# Editing a nanobody against a Microviridae nonstructural protein

Target, a nonstructural protein from unclassified Microviridae (possibly one domain of it): MKIFTVHDSKAEAYLPPFYMKTKGEALRAFETTVKDTNSQFNKYPHDYTLVELGNFDENSAAIVTHQAPLILANASEYIH

Starting nanobody, numbered sequentially along the chain: EVQLVESGGGLVQAGGSLRLSCVASGIFSEFSLLAWYRQPPGNERDWVATISPIIINYADSVKGRFTVSRDNAKNTLYLQMNSLEPEDTATYYCWDNDRNIWGQGTLVTVSS

The two are predicted to dock like this:
Amino acid sequence: MKIFTVHDSKAEAYLPPFYMKTKGEALRAFETTVKDTNSQFNKYPHDYTLVELGNFDENSAAIVTHQAPLILANASEYIH
Amino acid sequence: EVQLVESGGGLVQAGGSLRLSCVASGIFSEFSLLAWYRQPPGNERDWVATISPIIINYADSVKGRFTVSRDNAKNTLYLQMNSLEPEDTATYYCWDNDRNIWGQGTLVTVSS
Repeated sequence: MKIFTVHDSKAEAYLPPFYMKTKGEALRAFETTVKDTNSQFNKYPHDYTLVELGNFDENSAAIVTHQAPLILANASEYIH
Repeated sequence: EVQLVESGGGLVQAGGSLRLSCVASGIFSEFSLLAWYRQPPGNERDWVATISPIIINYADSVKGRFTVSRDNAKNTLYLQMNSLEPEDTATYYCWDNDRNIWGQGTLVTVSS
């Protein structure tokens, strides 16, 4: 499992992390959430950035993070 | 073809609780955005709650009283409604964003 989160630049904080098997799945979930007009990602798209943090091994429960969060997309890329 | 079926509506007294279910005939994807809407009698359909893998969000009028959840193994979206008020009277609909489909609705009536 890969570990993802979203950075909120106004709060200067990260949302609770979530898990997906692939980067593609995380990108699709992010795009869907951004296109929802009721979401904060739609209302303030420049503030929200999807990042990959690392991996979770389902067999050992090991968590291995990247040296730094890997930036995948900003929500503004899905508006327009 | 996927269809959504809501259930659990009915008549309840103010202060009471109901749990609504929305069962899909297909599988919700792990990245699906699902939502509850409601339409009060004589009014437009209003957003109630959204659940996705990233966020859970509520309309201000229901925060702290309603809880949305999902059980992917059962292909079911839930809405737990507590501390019901007469203003919560509406037909409640579930919505699957990925497929852009709506359920038929379930009526909730809250009496004083």

All structures and binding outcomes here are computed predictions, not measurements.

## Mutant 1

Q: Is predicted binding lost with F31->Y, T50->R and N97->D, compared with the reference (the best design so far, here the starting nanobody)?

A: Yes, predicted binding declines sharply. In the reference, F31 in CDR1 rests against target E25, R28 and A29, T50 in CDR2 grazes target D36, and N97 in CDR3 lies against target T32. The mutant has no reliable pose, and no single edit can be blamed.

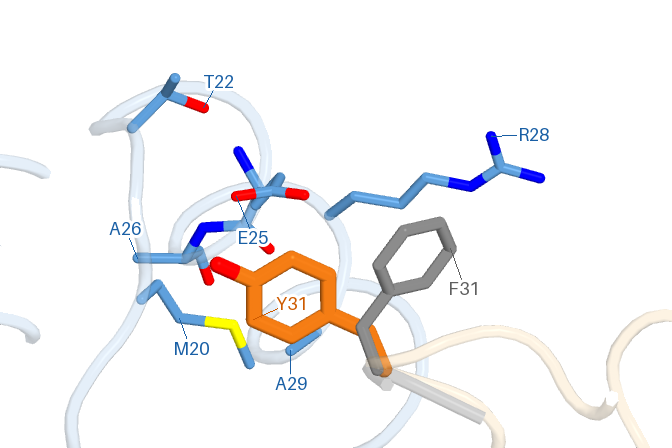
F31->Y overlaid on the reference pose near target E25, R28 and A29, with the old side chain gray, the new one orange and target residues blue. Each close-up shows one of several predicted models, with close polar atoms joined by dashes; the text goes by what most predictions agree on, which may be fewer bonds.

## Mutant 2

Q: If the binder carried only T50->R, would its predicted binding get stronger?

A: No, it is predicted to weaken greatly instead. Arginine could in principle pair with the acidic target D36, which T50 only brushes, but no dependable pose emerges. The contacts do not explain why this edit fails in this setting.

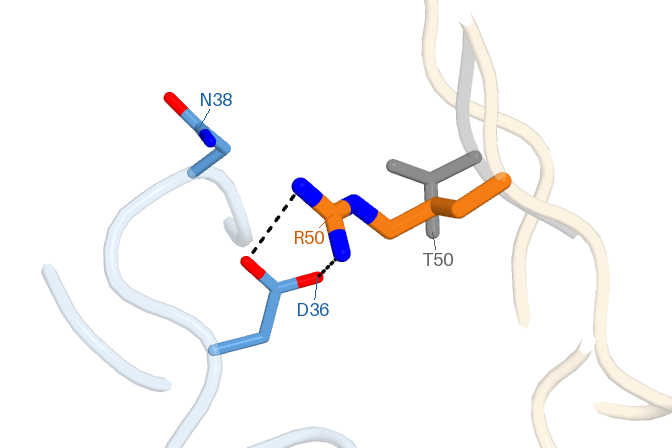
T50->R with target D36 and N38.

## Mutant 3

Q: Does predicted binding rise after F31->L, I54->Q and I55->L?

A: No, it falls steeply in the prediction. In the reference's CDR2, I54 nestles among target F18, A29, F30 and F41, while I55 meets target T33, S39 and F41. The edits make one of these greasy side chains polar, reshape the other and remove the ring at binder position 31. Any of these could account for the uncertain pose.

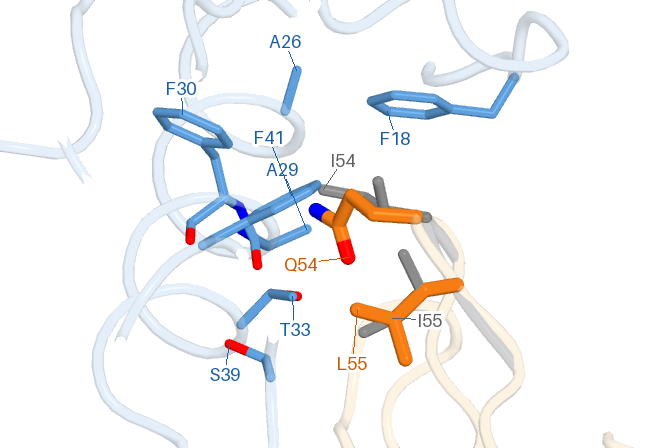
I54->Q and I55->L overlaid on the reference pose near target F18, F30, T33 and F41.

## Mutant 4

Q: In which direction does S52->T shift predicted affinity?

A: Neither direction; predicted affinity is about unchanged. S52 in CDR2 hydrogen-bonds to target T33. Threonine keeps the hydroxyl and the bond, and its extra methyl group fits against the same residue without clear benefit. The reference stays as it is.

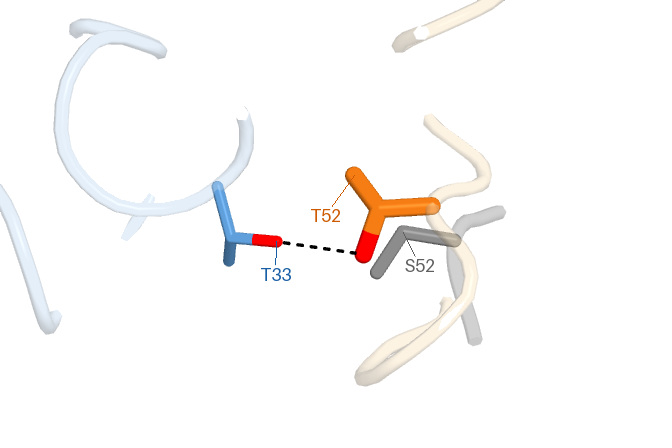
S52->T with target T33.

## Mutant 5

Q: Is predicted binding lost with E30->R, F31->P and L33->Y, all in CDR1?

A: Yes, modelled binding declines heavily. Binder E30 sits near the like-charged target E25, so arginine looks like a reasonable swap. However, proline removes the F31 ring and constrains the backbone, and tyrosine adds bulk where binder L33 meets target T32 and D36. With no credible pose, these effects cannot be separated.

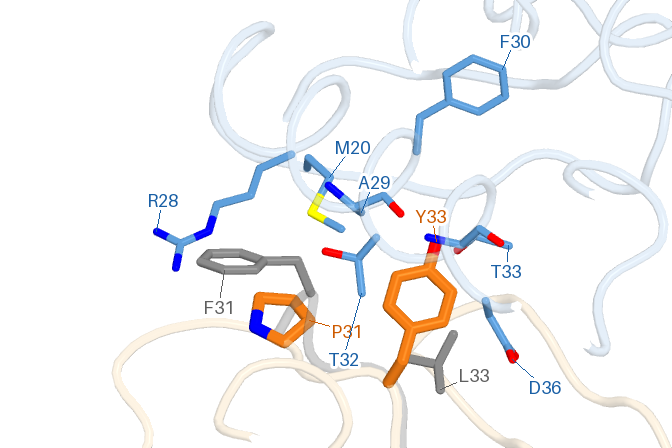
L33->Y and F31->P overlaid on the reference pose near target R28, A29, T32 and D36.

## Mutant 6

Q: If the binder carried F31->L, P53->D and D98->S, would its predicted binding get stronger?

A: No, it is expected to be much weaker. Binder F31 loses its ring again, and P53 in CDR2, which leans on target M20, becomes charged beside that nonpolar side chain. D98 in CDR3 has only a glancing contact with target T32. The first two edits seem likelier culprits, but the mutant has no trustworthy pose to inspect.

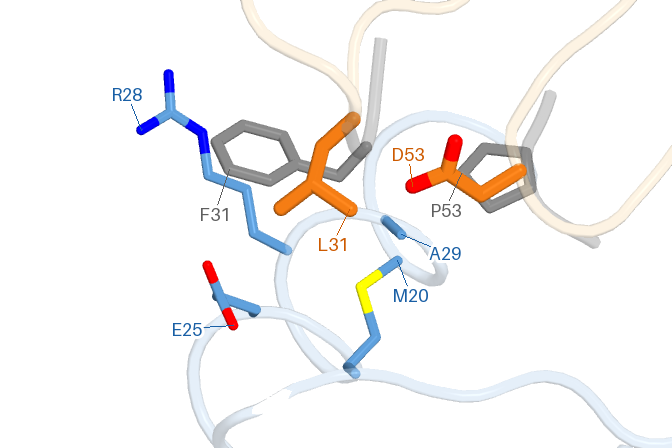
F31->L and P53->D overlaid on the reference pose near target M20, E25, R28 and A29.

## Mutant 7

Q: Does predicted binding rise after I54->Q alone?

A: No, computed binding falls a long way. This edit from mutant 3 is enough by itself to leave the pose uncertain. Target F18, A29, F30 and F41 form a hydrophobic pocket around binder I54, and glutamine's amide would probably give up water there without finding good hydrogen-bond partners.

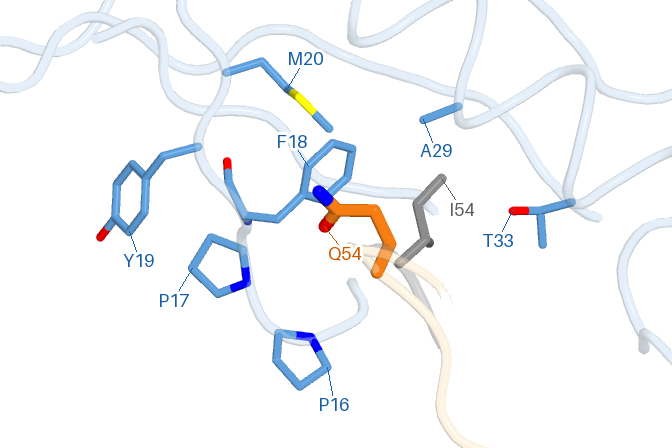
I54->Q overlaid on the reference pose near target F18, M20, A29 and T33.

## Mutant 8

Q: In which direction do E30->S, F31->Y and S52->T shift predicted affinity?

A: Upward; affinity is predicted to rise. Binder S30 hydrogen-bonds to target E25, replacing a close approach of two negative charges. Y31 stays against target R28 and A29, though no longer E25, and T52 keeps the bond to target T33. Relief of the repulsion is a plausible cause, particularly since S52->T alone was neutral, but it is not isolated. All three edits enter the new reference.

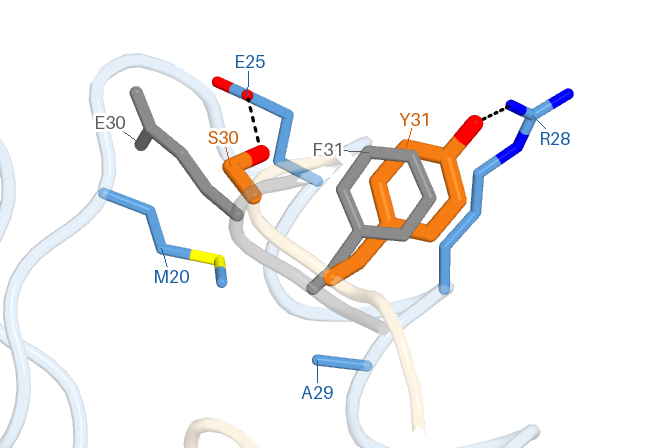
F31->Y and E30->S with target M20, E25, R28 and A29.

## Mutant 9

Q: Is predicted binding lost with Y31->K?

A: Yes, predicted binding declines drastically. The binder's Y31 ring covers R28 and A29 on a target helix, whereas the lysine mutant cannot be placed with confidence. Lysine lacks that broad, flat surface and may bring a positive charge too close to target R28.

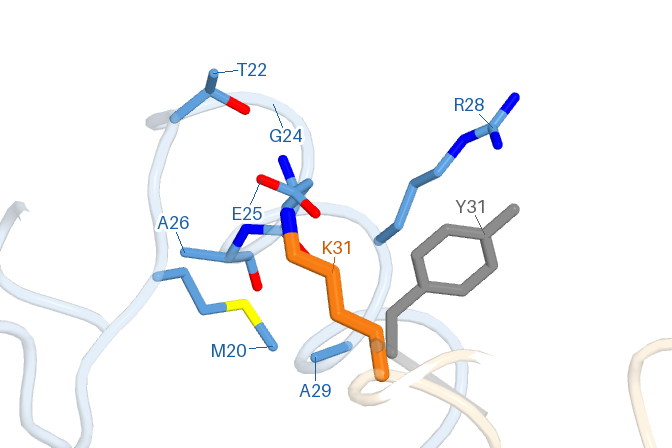
Y31->K overlaid on the reference pose near target E25, R28 and A29.

## Mutant 10

Q: If the binder carried L33->S, would its predicted binding get stronger?

A: No, it is predicted to weaken instead. Binder L33 packs against target T32 and D36. Serine still touches T32 and forms a hydrogen bond to D36. Elsewhere, the binder's Y31 backbone bonds to target T32, and T52 settles against target T33. These gains apparently do not make up for leucine's nonpolar surface, so an extra hydrogen bond need not mean a better design.

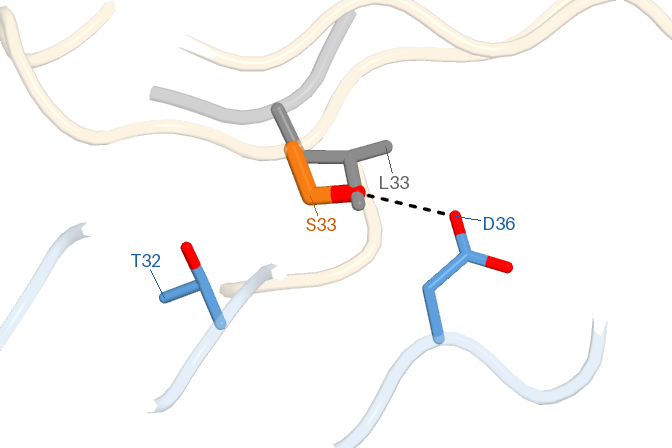
L33->S with target T32 and D36.

## Mutant 11

Q: Does predicted binding rise after L33->S, P53->F and N57->S?

A: No, it falls in the model. Binder S33 again bonds to target D36, and F53 adds target F18 to proline's contacts with M20 and A29. In CDR2, N57 skims target N38 and S39, while serine skims only N38. Framework Y37 gains a hydrogen bond to target N38 and T52 packs against target T33, but binder S30 loses its bond to target E25. L33->S is already unfavorable alone, so the other edits' effects remain unclear.

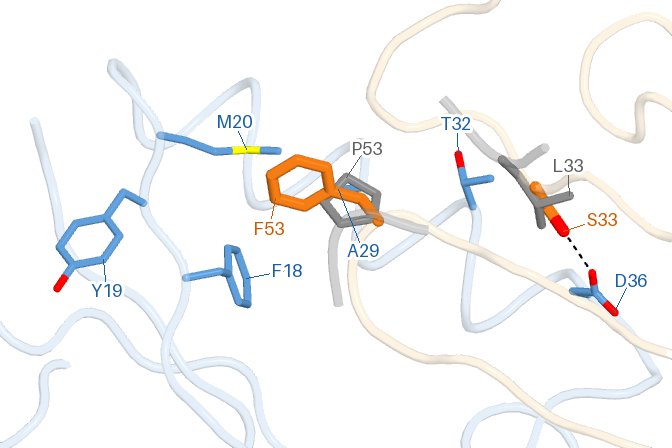
P53->F and L33->S with target F18, M20, T32 and D36.

## Mutant 12

Q: In which direction do T52->S, I55->G and D98->E shift predicted affinity?

A: Downward; expected affinity drops sharply. Serine and threonine performed alike at binder position 52 earlier, and D98 hardly reaches target T32. That points to I55->G, which removes the side chain covering target T33 and F41 and may loosen CDR2. This remains an inference, since the edits come together and give no reliable pose.

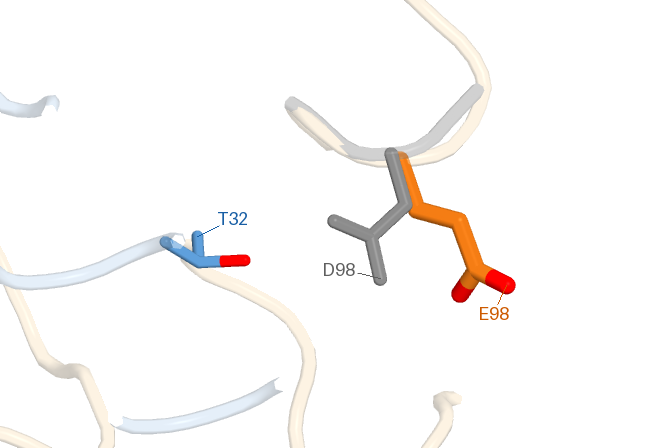
D98->E overlaid on the reference pose near target T32.

## Mutant 13

Q: Is predicted binding lost with T50->R and N57->L?

A: No, the prediction is a gain. Both old side chains only brush the target. Now binder R50 forms a salt bridge with target D36 and lies along N38, L57 packs against target N38 and S39, and T52 adds packing against target T33.

T50->R failed badly in mutant 2, so its value seems to depend on context, whether the nearby L57 or the edits from mutant 8. Both new edits join the reference.

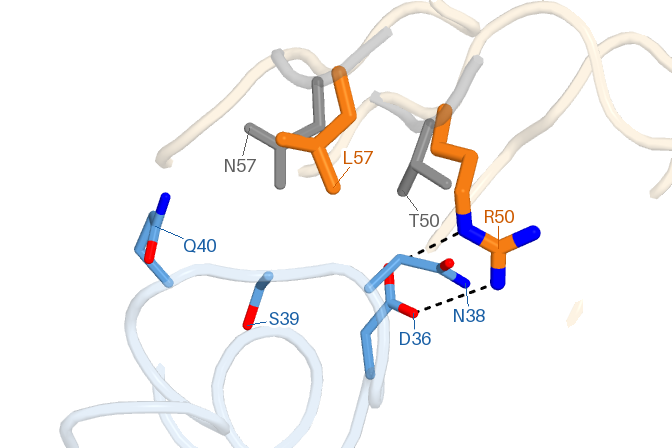
N57->L and T50->R with target D36, N38 and S39.

## Mutant 14

Q: If the binder carried S30->I, L33->F and R50->I, would its predicted binding get stronger?

A: No, modelled binding would be far weaker. The isoleucines can make neither binder S30's hydrogen bond to target E25 nor R50's salt bridge to target D36. Phenylalanine also adds bulk where binder L33 meets D36. No convincing pose remains, perhaps because both acidic groups lose their partners, though no edit is isolated.

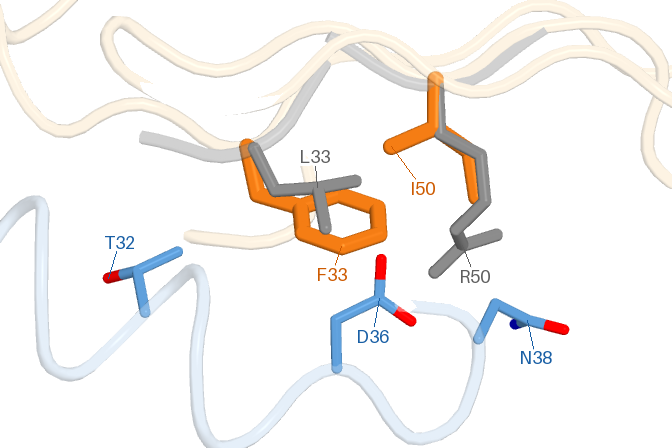
L33->F and R50->I overlaid on the reference pose near target T32, D36 and N38.

## Mutant 15

Q: Does predicted binding rise after I54->Y?

A: No, computed binding falls steeply. In the reference, I54 now touches target V6 as well as F18, A29, F30 and F41. The tyrosine mutant has no dependable pose. Like glutamine, tyrosine is longer than isoleucine and has a polar tip, which suggests that this pocket prefers a compact, wholly nonpolar side chain.

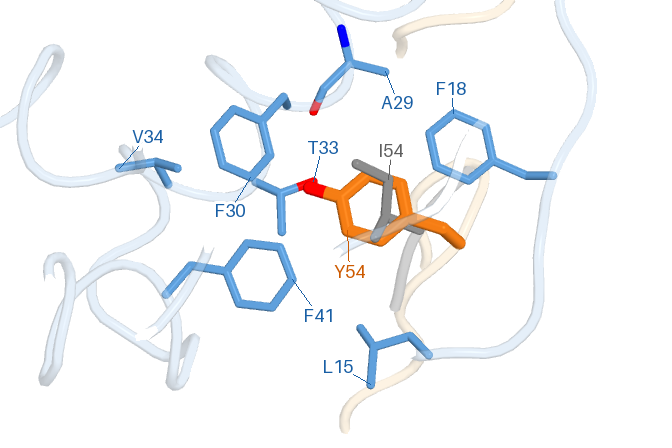
I54->Y overlaid on the reference pose near target F18, A29, F30 and F41.

## Mutant 16

Q: In which direction does S29->E shift predicted affinity?

A: Upward; predicted affinity rises. Neither serine nor glutamate at this CDR1 position makes a lasting contact with the target, so the contacts do not explain the gain. An effect on loop shape or long-range electrostatics is possible. The reference takes on E29.

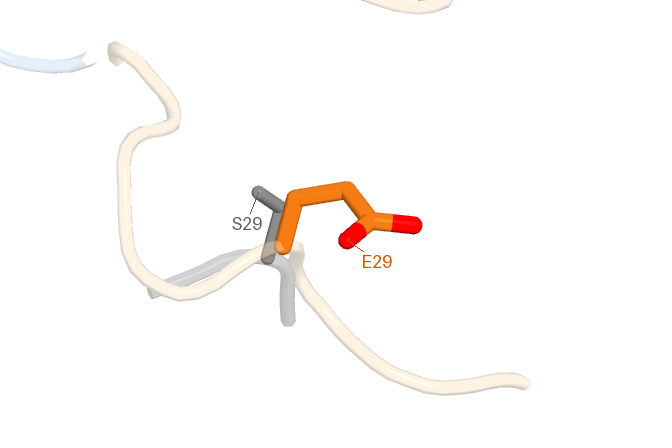
S29->E, with no target residue close enough to draw.

## Mutant 17

Q: Is predicted binding lost with F28->I, S32->A and N100->K?

A: No, binding is predicted to improve. Binder positions 28 in CDR1 and 100 in CDR3 have no persistent target contact before or after, and binder position 32 only grazes target T32 as either serine or alanine. The contacts offer no explanation, and no edit can be singled out. All three are kept.

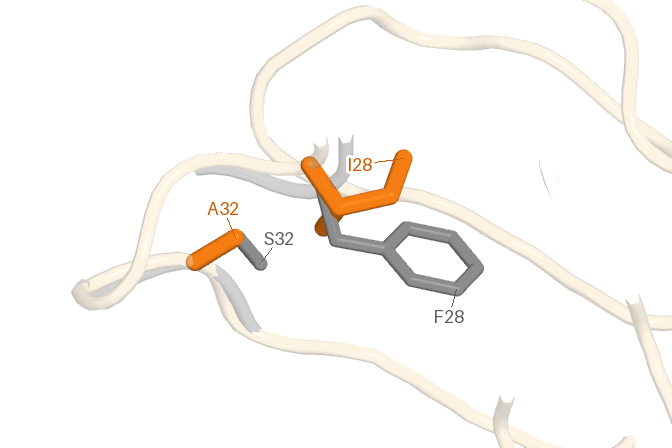
S32->A and F28->I, with no target residue close enough to draw.

## The final design

Mutant 17 is the best design overall: EVQLVESGGGLVQAGGSLRLSCVASGIIESYALLAWYRQPPGNERDWVARITPIIILYADSVKGRFTVSRDNAKNTLYLQMNSLEPEDTATYYCWDNDRKIWGQGTLVTVSS

It carries F28->I, S29->E, E30->S, F31->Y, S32->A, T50->R, S52->T, N57->L and N100->K. Its predicted binding is far better than that of the starting nanobody, and its interface is modelled with confidence.

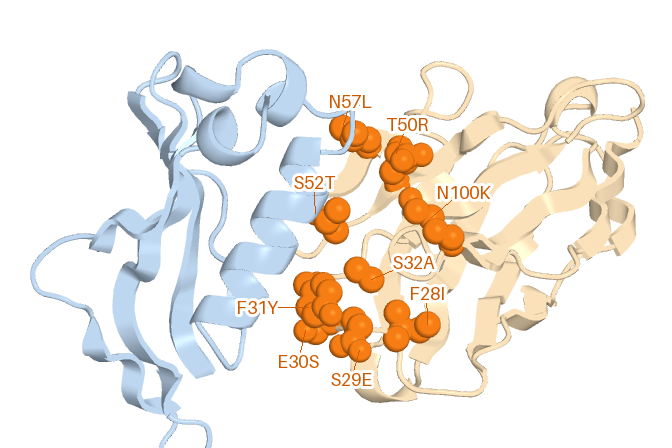
The final complex, with the target pale blue, the binder pale orange and side chains that differ from the start as orange spheres.

## What this target wants

The predictions favor an interface carried by CDR2 and CDR1. At its center, binder I54 fills the pocket formed by target V6, F18, A29, F30 and F41. Beside it, binder I55 covers target T33, S39 and F41, and P53 rests on target A29.

Along the target helix, they favor an aromatic ring at binder position 31, where the final tyrosine packs against target R28 and A29 and hydrogen-bonds to R28. Small hydroxyl side chains suit binder position 30, facing target E25, and position 52, facing target T33. Leucine suits binder position 33, against target T32 and D36.

At the target loop, binder R50 pairs with D36 while L57 covers N38 and S39, and framework W47 also meets N38. The arginine is favored only in combination with other edits.

The predictions argue against glutamine or tyrosine at binder position 54, lysine at 31 and serine at 33. With less certainty, because the edits came in groups, they also argue against an acid at 30, glycine at 55, bulky rings at 33 and removing the polar partners of target E25 and D36.